# An antibody Fv modelled against ribosomal protein uL29

## The covered surface

The binder covered a mostly helical patch near the N-terminus of its target, large ribosomal subunit protein uL29 from the Bacteroidota/Chlorobiota group. The patch comprised the end of one helix, a short loop and the first turns of the next helix, bordered by residues from both ends of the chain. The binding changes described here, like the structures behind them, came from computational assessment of predicted interfaces and were not measured.

Target sequence: MKIMKAHELRDLSIAELKARLNDEKTTLQKLAFSKSVTGQVENPARLKEIRKEIARLHTVITQKSA

Starting Fv: VH: QVQLVQSGAEVKKPGSSVKVSCKASGGSFSKYAFSWVRQAPGQGLEWMGGISLSYNTINYAQKFQGRVTITADESTSTAYMELSSLRSEDTAVYYCARNSRGYWSSHGLAIWGQGTMVTVSS VL: DIQMTQSPSTLSASVGDRVTITCRASQSVEKFVAWYQQKPGKAPKLLIYKASNLQSGVPSRFSGSGSGTEFTLTISSLQPDDFATYYCQQIYDEELTFGGGTKVEIK

In silico complex, binder last:
């Protein structure tokens, strides 16, 4: 899924932001499970970017809920 | 260039089910979201539910929860809506529509199928 | 769900008139409202998304405004082709909802 900047995320409805957040969390869980089973880790830069995206999504959702 | 072509009109008895198809052509199917909207004769538009292939999520309007099932087949680029336990009040034109983005909210429904008339009578 | 109250339900106007149609949301939907035109026997056509963005191919006499709970669709100079029913829709929530519609009749 394409990484979006904060201003692009603010252009989405809160419903879409929540759907995107759930999708990113699911991706992170799958990668963590794969590591625990195989001992292999996905590109560390990708994991870092997914975590950053989750943080941005939380921030924007909180802003729209205020 | 993008078209949504729906299955033909149906006449159904009360208590039965109907499954309407919506075939997308001229574009990538899996990056979009689709909605089902119905309109009873002389009445307004009513959103029934949507499916996002990008986010692998489905949601139904509360009014139809438990009676409507929305699915998609990526190999044939076709979305489906099945409505069960039909009543005369379900007589309507059923539309499929595509959002310009990967989720059914945010941008509106830019592309519509031609509609499928479903008549429920005894 | 978020209710969309559309007014008027019917209006009559002459060619050349400025026409304004209003929608009120039961709670804030930010700018996430779309407007559609529907002619008898045809599927709806998207006119406006995100309150004020004109969909490609829609004549510039159509415009939209508003945010929060109050939204308007304006036709600056009504044309014979604009005889239709117009619907607003909130595109904010997981469950999308339409307004009740406004039938524009040409005198």

Residues are numbered sequentially along each chain. The prefixes H: and L: mark the binder's heavy and light chains, and target residues carry no prefix. Each trial was compared with its parent, the best design up to that point.

In the starting model, H:Tyr55 of CDR-H2 lay against Met1, Glu16, Ala19, Arg20 and Asp23, while CDR-H3 reached Ser13, Ala15, Glu16 and Ala19. The light chain covered Asp11 through Ala15, along with Lys64.

## The Leu12–Ser13 loop and its surroundings

Trial 1 combined H:Arg101 to His with L:Phe32 to His and was predicted to be neutral, leaving the parent in place. In CDR-H3, the shorter and largely uncharged histidine gave up the arginine's salt bridge with Glu16. In CDR-L1, L:His32 rested on Leu12 and Ser13 as the phenylalanine had, and added a hydrogen bond to the Asp11 backbone. A gain may have offset a loss, or neither substitution may have mattered much.

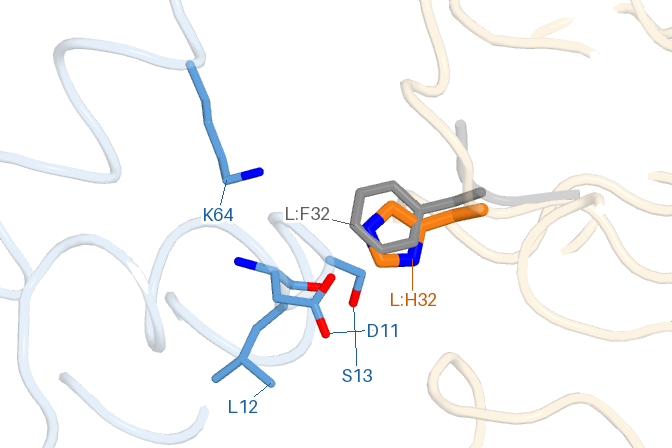
L:Phe32 to His beside Asp11, Leu12 and Ser13, with the old side chain in gray, the new one in orange and target residues in blue. Dashes in these pictures mark polar contacts in a single prediction; the text goes by what most predictions agree on, which may be fewer bonds.

In trial 2, L:Phe32 to Met and L:Tyr92 to Leu gave a much lower predicted affinity. The parent's rings had covered adjoining residues, L:Phe32 on Leu12 and Ser13 and L:Tyr92 of CDR-L3 on Ile14. The variant could not be placed reliably on the target, so its contacts were unknown. Both replacements were hydrophobic, which suggested that this stretch needed the shape of a flat ring at one or both positions.

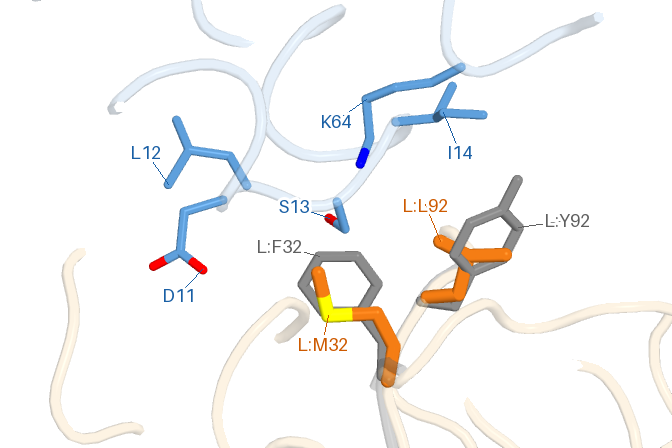
L:Tyr92 to Leu and L:Phe32 to Met, shown with Leu12, Ser13 and Ile14.

Trial 3 brought together H:Ser54 to Thr, H:Tyr55 to Met and L:Phe32 to Pro, and was predicted to be strongly deleterious. No dependable binding geometry emerged. H:Ser54 had made no lasting contact, whereas H:Tyr55 had packed broadly and hydrogen-bonded to Glu16. Proline at L:32 removed the ring over the target loop and may also have distorted CDR-L1. These effects could not be separated.

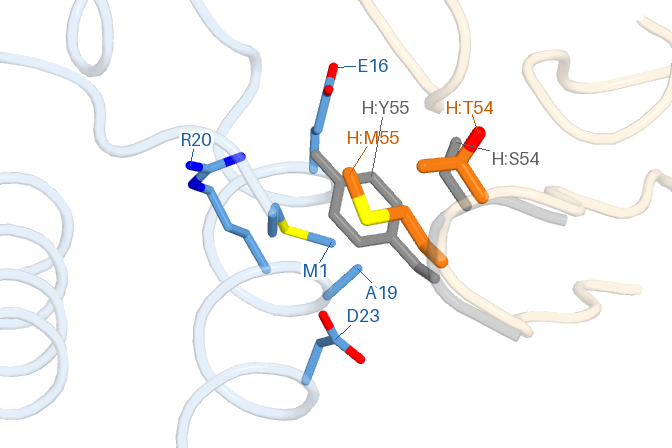
H:Tyr55 to Met and H:Ser54 to Thr, superimposed on the parent's pose near Met1, Glu16, Ala19, Arg20 and Asp23.

With H:Arg101 to Trp, H:Tyr103 to Phe and L:Ile91 to Trp, the trial 4 variant was expected to be a weaker binder. Its position on the target was uncertain. It lacked both the charge that had paired with Glu16 and the hydroxyl of a ring that had lain on Ala15, Glu16 and Ala19. L:Ile91 had only grazed Ser13. Since the loss of the arginine had been tolerated in trial 1, crowding by the tryptophans was a plausible cause.

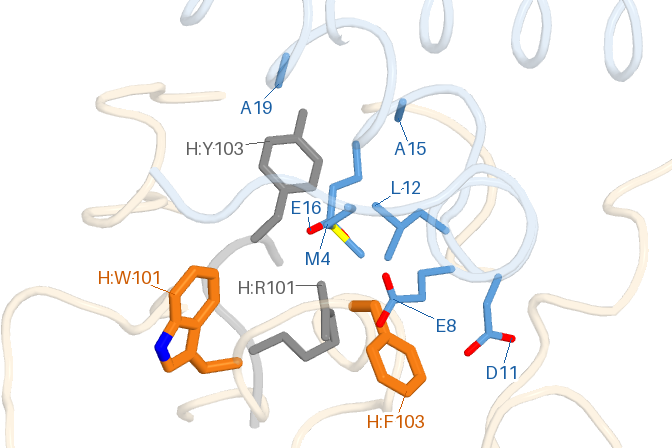
H:Tyr103 to Phe and H:Arg101 to Trp, overlaid on the parent's pose with Asp11, Ala15, Glu16 and Ala19.

Trial 5 introduced L:Phe32 to Asn, L:Tyr92 to Trp and L:Glu94 to Leu, and predicted affinity fell steeply. The original side chains had together covered Leu12 through Ala15, with L:Glu94 against Ala15. Asparagine offered less packing surface, tryptophan needed more room and leucine removed a charge. Any of these might have spoiled the fit, but the modelled complex was too uncertain to show which.

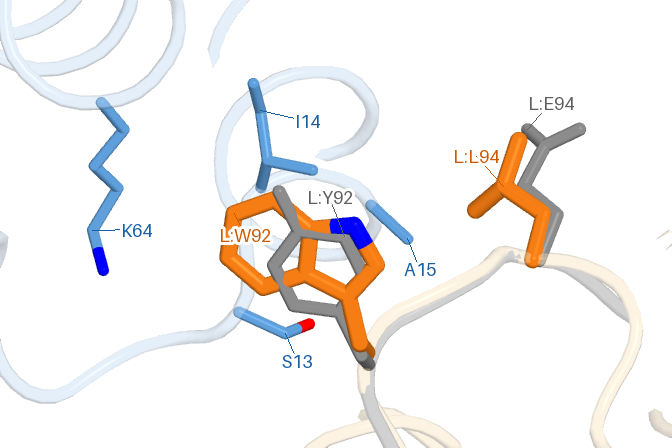
L:Tyr92 to Trp and L:Glu94 to Leu, placed on the parent's pose beside Ser13, Ile14 and Ala15.

## The charged rim and the helix face

Trial 6, L:Glu30 to Asp with L:Lys50 to Leu, was predicted to be deleterious, and the starting design remained the parent. L:Glu30 had formed a salt bridge with Lys64, while L:Lys50 of CDR-L2 had engaged both the carboxylate and the backbone of Asp11. Aspartate kept the charge with less reach, and leucine could make neither polar interaction. Weaker charge pairing was a reasonable inference, although the variant yielded no trustworthy pose.

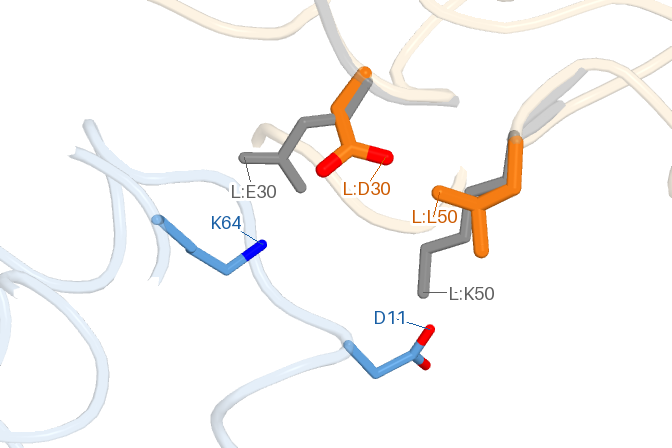
L:Lys50 to Leu and L:Glu30 to Asp, set on the parent's pose with Asp11 and Lys64.

Trial 7 comprised H:Thr57 to Val, H:Trp104 to Tyr and L:Leu96 to Phe, and was predicted to be beneficial, making it the new parent. None of the old side chains had touched the target consistently. Now H:Val57 packed against Ala19 and Asn22, and both H:Tyr104 and L:Phe96 met Ala15. H:Tyr103 withdrew from the alanines, and H:Tyr55 gained a hydrogen bond to Arg20. Alanines leave a helix surface open to close nonpolar packing, which probably explained the gain, though no single substitution could be credited.

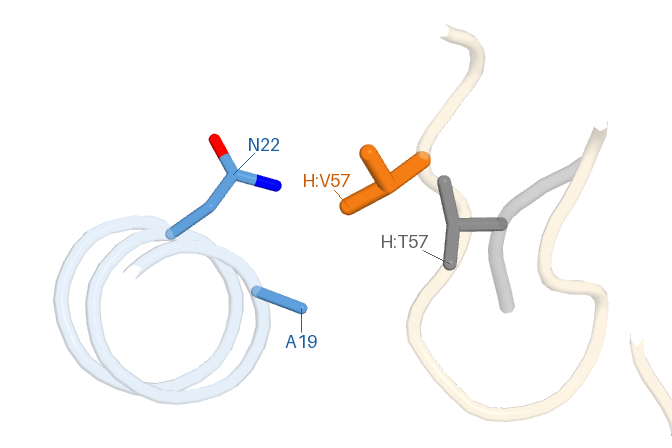
H:Thr57 to Val next to Ala19 and Asn22.

A far weaker binder was expected from trial 8, which made H:Val57 to Asn, L:Glu30 to Leu and L:Tyr92 to Leu. In its parent, L:Tyr92 packed on Ser13 and Ile14 and hydrogen-bonded to the Lys64 backbone, while its own backbone paired with that of Ile14 and Ala15. The variant, for which no convincing pose was found, lacked this ring and the acid facing Lys64, and carried a polar amide where valine had met Ala19.

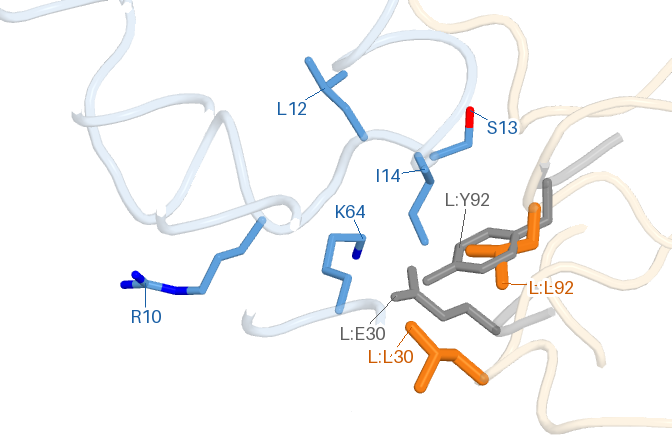
L:Tyr92 to Leu and L:Glu30 to Leu, with Ser13, Ile14 and Lys64.

Predicted affinity was higher in trial 9, after H:Ser54 to Ala and L:Ile91 to Leu, and both were carried forward. H:Ala54 came just within reach of Asp23, and L:Leu91 brushed Ala15 as well as Ser13. Meanwhile H:Tyr55 lost its hydrogen bond to Arg20, H:Ser105 lost its bond to Ser13, and H:Tyr103 left Glu16. The contacts did not explain the improvement.

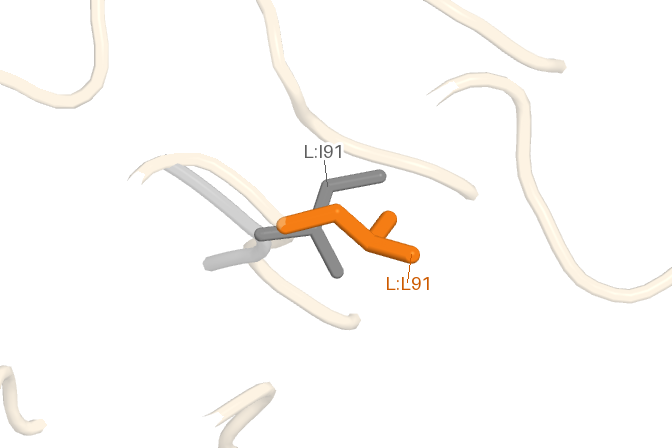
L:Ile91 to Leu, with no target residue near enough to be drawn.

## The CDR3 loops and their neighbours

Trial 10 paired H:His107 to Asp with L:Glu95 to Pro and was predicted to be highly deleterious. The binder shifted on the target, and L:Tyr92 regained a hydrogen bond to the Lys64 backbone. Whereas the histidine had lightly touched Glu16, the aspartate sat near the like charge of Asp11. Position L:95 made no stable contact in either form, but proline may have reshaped CDR-L3. Repulsion and loop strain were both possible causes.

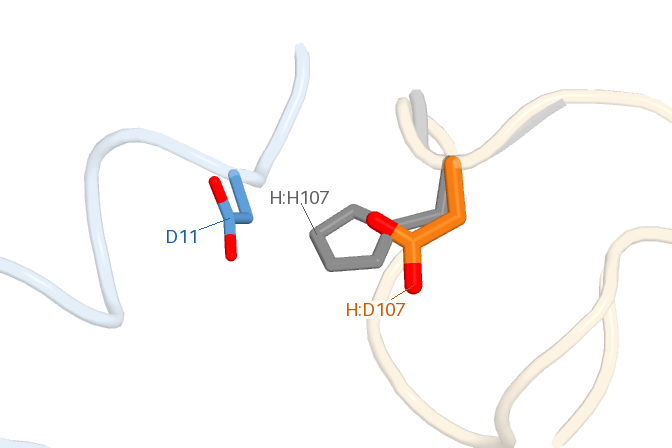
H:His107 to Asp near Asp11, with the parent binder laid onto the new pose.

For trial 11, H:Val57 to Gln, L:Lys50 to Tyr and L:Glu94 to Trp, predicted affinity was far lower, and the binding mode was unresolved. L:Lys50 had only a marginal contact with Asp11 in this parent. L:Glu94, however, had packed on Ala15 and Lys18 and formed a salt bridge with the latter, which tryptophan could not do. That loss, and a longer polar side chain facing Ala19, seemed the likelier causes.

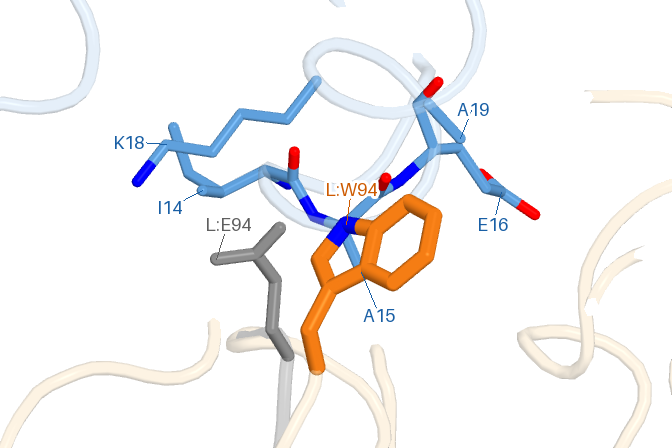
L:Glu94 to Trp, overlaid on the parent's pose near Ala15 and Lys18.

Trial 12 applied H:Ile58 to Ala, L:Glu95 to Pro and L:Phe96 to Tyr, and the result was expected to be a much weaker binder. Neither H:58 nor L:95 held a target contact before or after, and L:Tyr96 still met Ala15. The changes appeared in their neighbours: H:Val57 left Ala19 and Asn22, L:Glu94 left Ala15, and L:Asp93 gained packing on Ile14 and a salt bridge with Lys18. The substituted residues may therefore have mattered by positioning their loops.

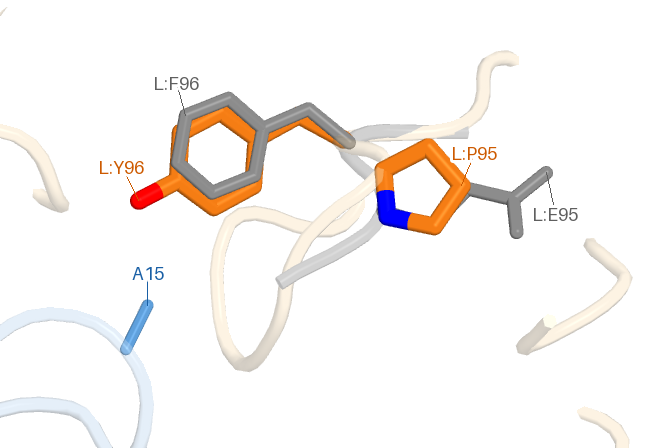
L:Phe96 to Tyr and L:Glu95 to Pro, shown with Ala15.

In trial 13, H:Tyr55 to Glu, H:Gly102 to Glu and H:His107 to Asp were together predicted to be beneficial, and the variant became the parent. H:Glu55 kept the tyrosine's packing on Met1, Ala19 and Asp23, though not Arg20, and both it and H:Asn56 made backbone hydrogen bonds to Asn22. H:Arg101 recovered its salt bridge with Glu16, while L:Glu94 lost contact with Ala15. H:Glu102 did not engage the target. The new polar bonds may have outweighed any repulsion between H:Asp107 and the nearby Glu16. Because this aspartate was tolerated here, the proline shared by trials 10 and 12 became the stronger suspect in both.

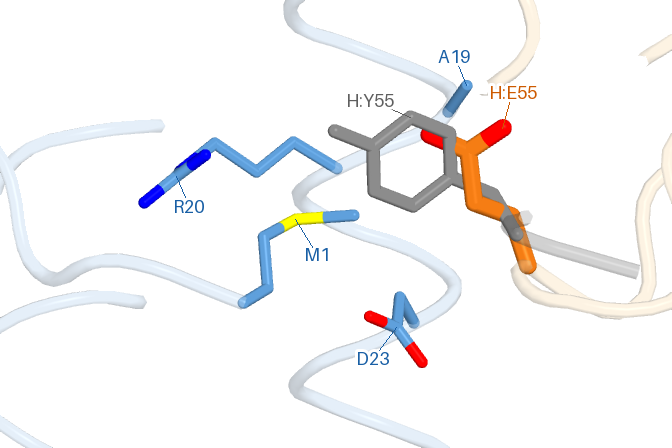
H:Tyr55 to Glu among Met1, Ala19, Arg20 and Asp23.

## Aromatic packing on Leu12 through Ile14

Trial 14, H:Val57 to Met with L:Tyr92 to Val, lowered predicted affinity. Methionine preserved the contacts with Ala19 and Asn22. L:Val92 retained the backbone hydrogen bonds to Ile14 and Ala15 but lost the ring's packing on Ser13 and Ile14. The backbone pairing thus survived without the tyrosine, and the missing ring was the more visible explanation for the decline.

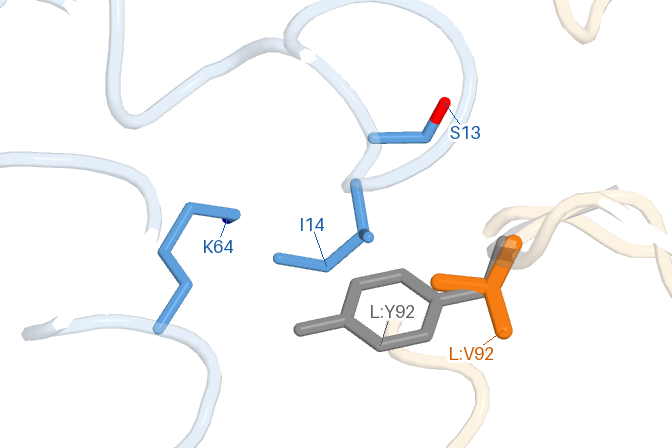
L:Tyr92 to Val, with Ser13, Ile14 and Lys64.

Trial 15 combined L:Glu30 to Gln and L:Phe32 to Met and was predicted to be severely deleterious. The salt bridge with Lys64 became a hydrogen bond, and L:Met32 reached Ser13 but no longer Leu12. New packing of L:Tyr92 on Lys64 apparently did not compensate. As in trial 2, methionine seemed a poor stand-in for the ring, although the lost charge could equally have been responsible.

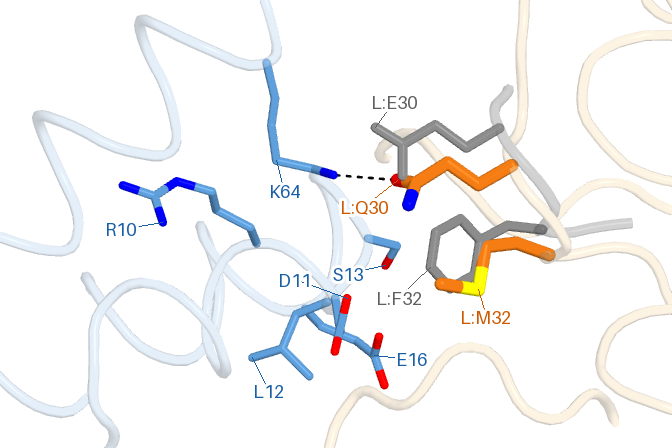
L:Phe32 to Met and L:Glu30 to Gln, near Leu12, Ser13 and Lys64.

## The interface as a whole

The best design was that of trial 13, which also carried the substitutions of trials 7 and 9. It was expected to be a far stronger binder than the starting Fv, although confidence in its modelled interface was only moderate.

Final Fv: VH: QVQLVQSGAEVKKPGSSVKVSCKASGGSFSKYAFSWVRQAPGQGLEWMGGISLAENVINYAQKFQGRVTITADESTSTAYMELSSLRSEDTAVYYCARNSREYYSSDGLAIWGQGTMVTVSS VL: DIQMTQSPSTLSASVGDRVTITCRASQSVEKFVAWYQQKPGKAPKLLIYKASNLQSGVPSRFSGSGSGTEFTLTISSLQPDDFATYYCQQLYDEEFTFGGGTKVEIK

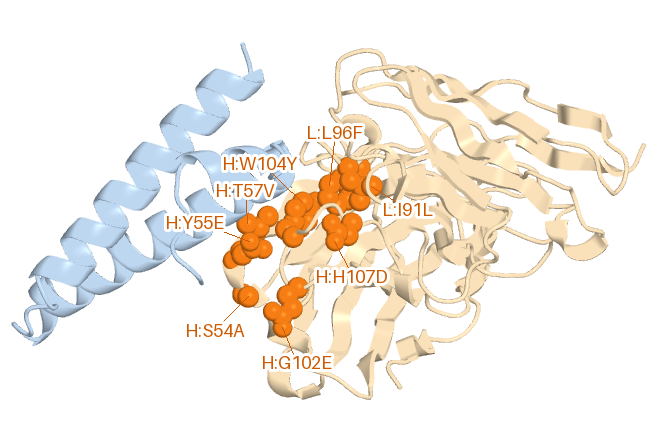
The final complex, with the target in pale blue, the binder in pale orange and side chains that differ from the start as orange spheres.

Every trial changed several residues, so preferences at single positions remained inferences. Over Leu12 through Ile14, the predictions favored flat rings: phenylalanine or possibly histidine at L:32, and tyrosine at L:92, whose backbone paired with Ile14 and Ala15. Over Ala15 and Ala19, they favored close nonpolar packing from H:Val57, H:Tyr104 and L:Phe96. Around this center, L:Glu30 and L:Glu94 complemented Lys64 and Lys18, H:Ser106 bonded to Ser13 and Glu16, and the backbone of H:55 and H:56 engaged Asn22. H:Arg101 paired with Glu16 but appeared replaceable, and H:55 did not need a ring.

The predictions disfavored variants with nonaromatic residues at L:32, replacements for L:Tyr92 or for the glutamates at L:30 and L:94, amides at H:57, or proline at L:95. Overall, they favored rings on the target loop, snug packing over the helix alanines, and acidic side chains long enough to reach the flanking lysines.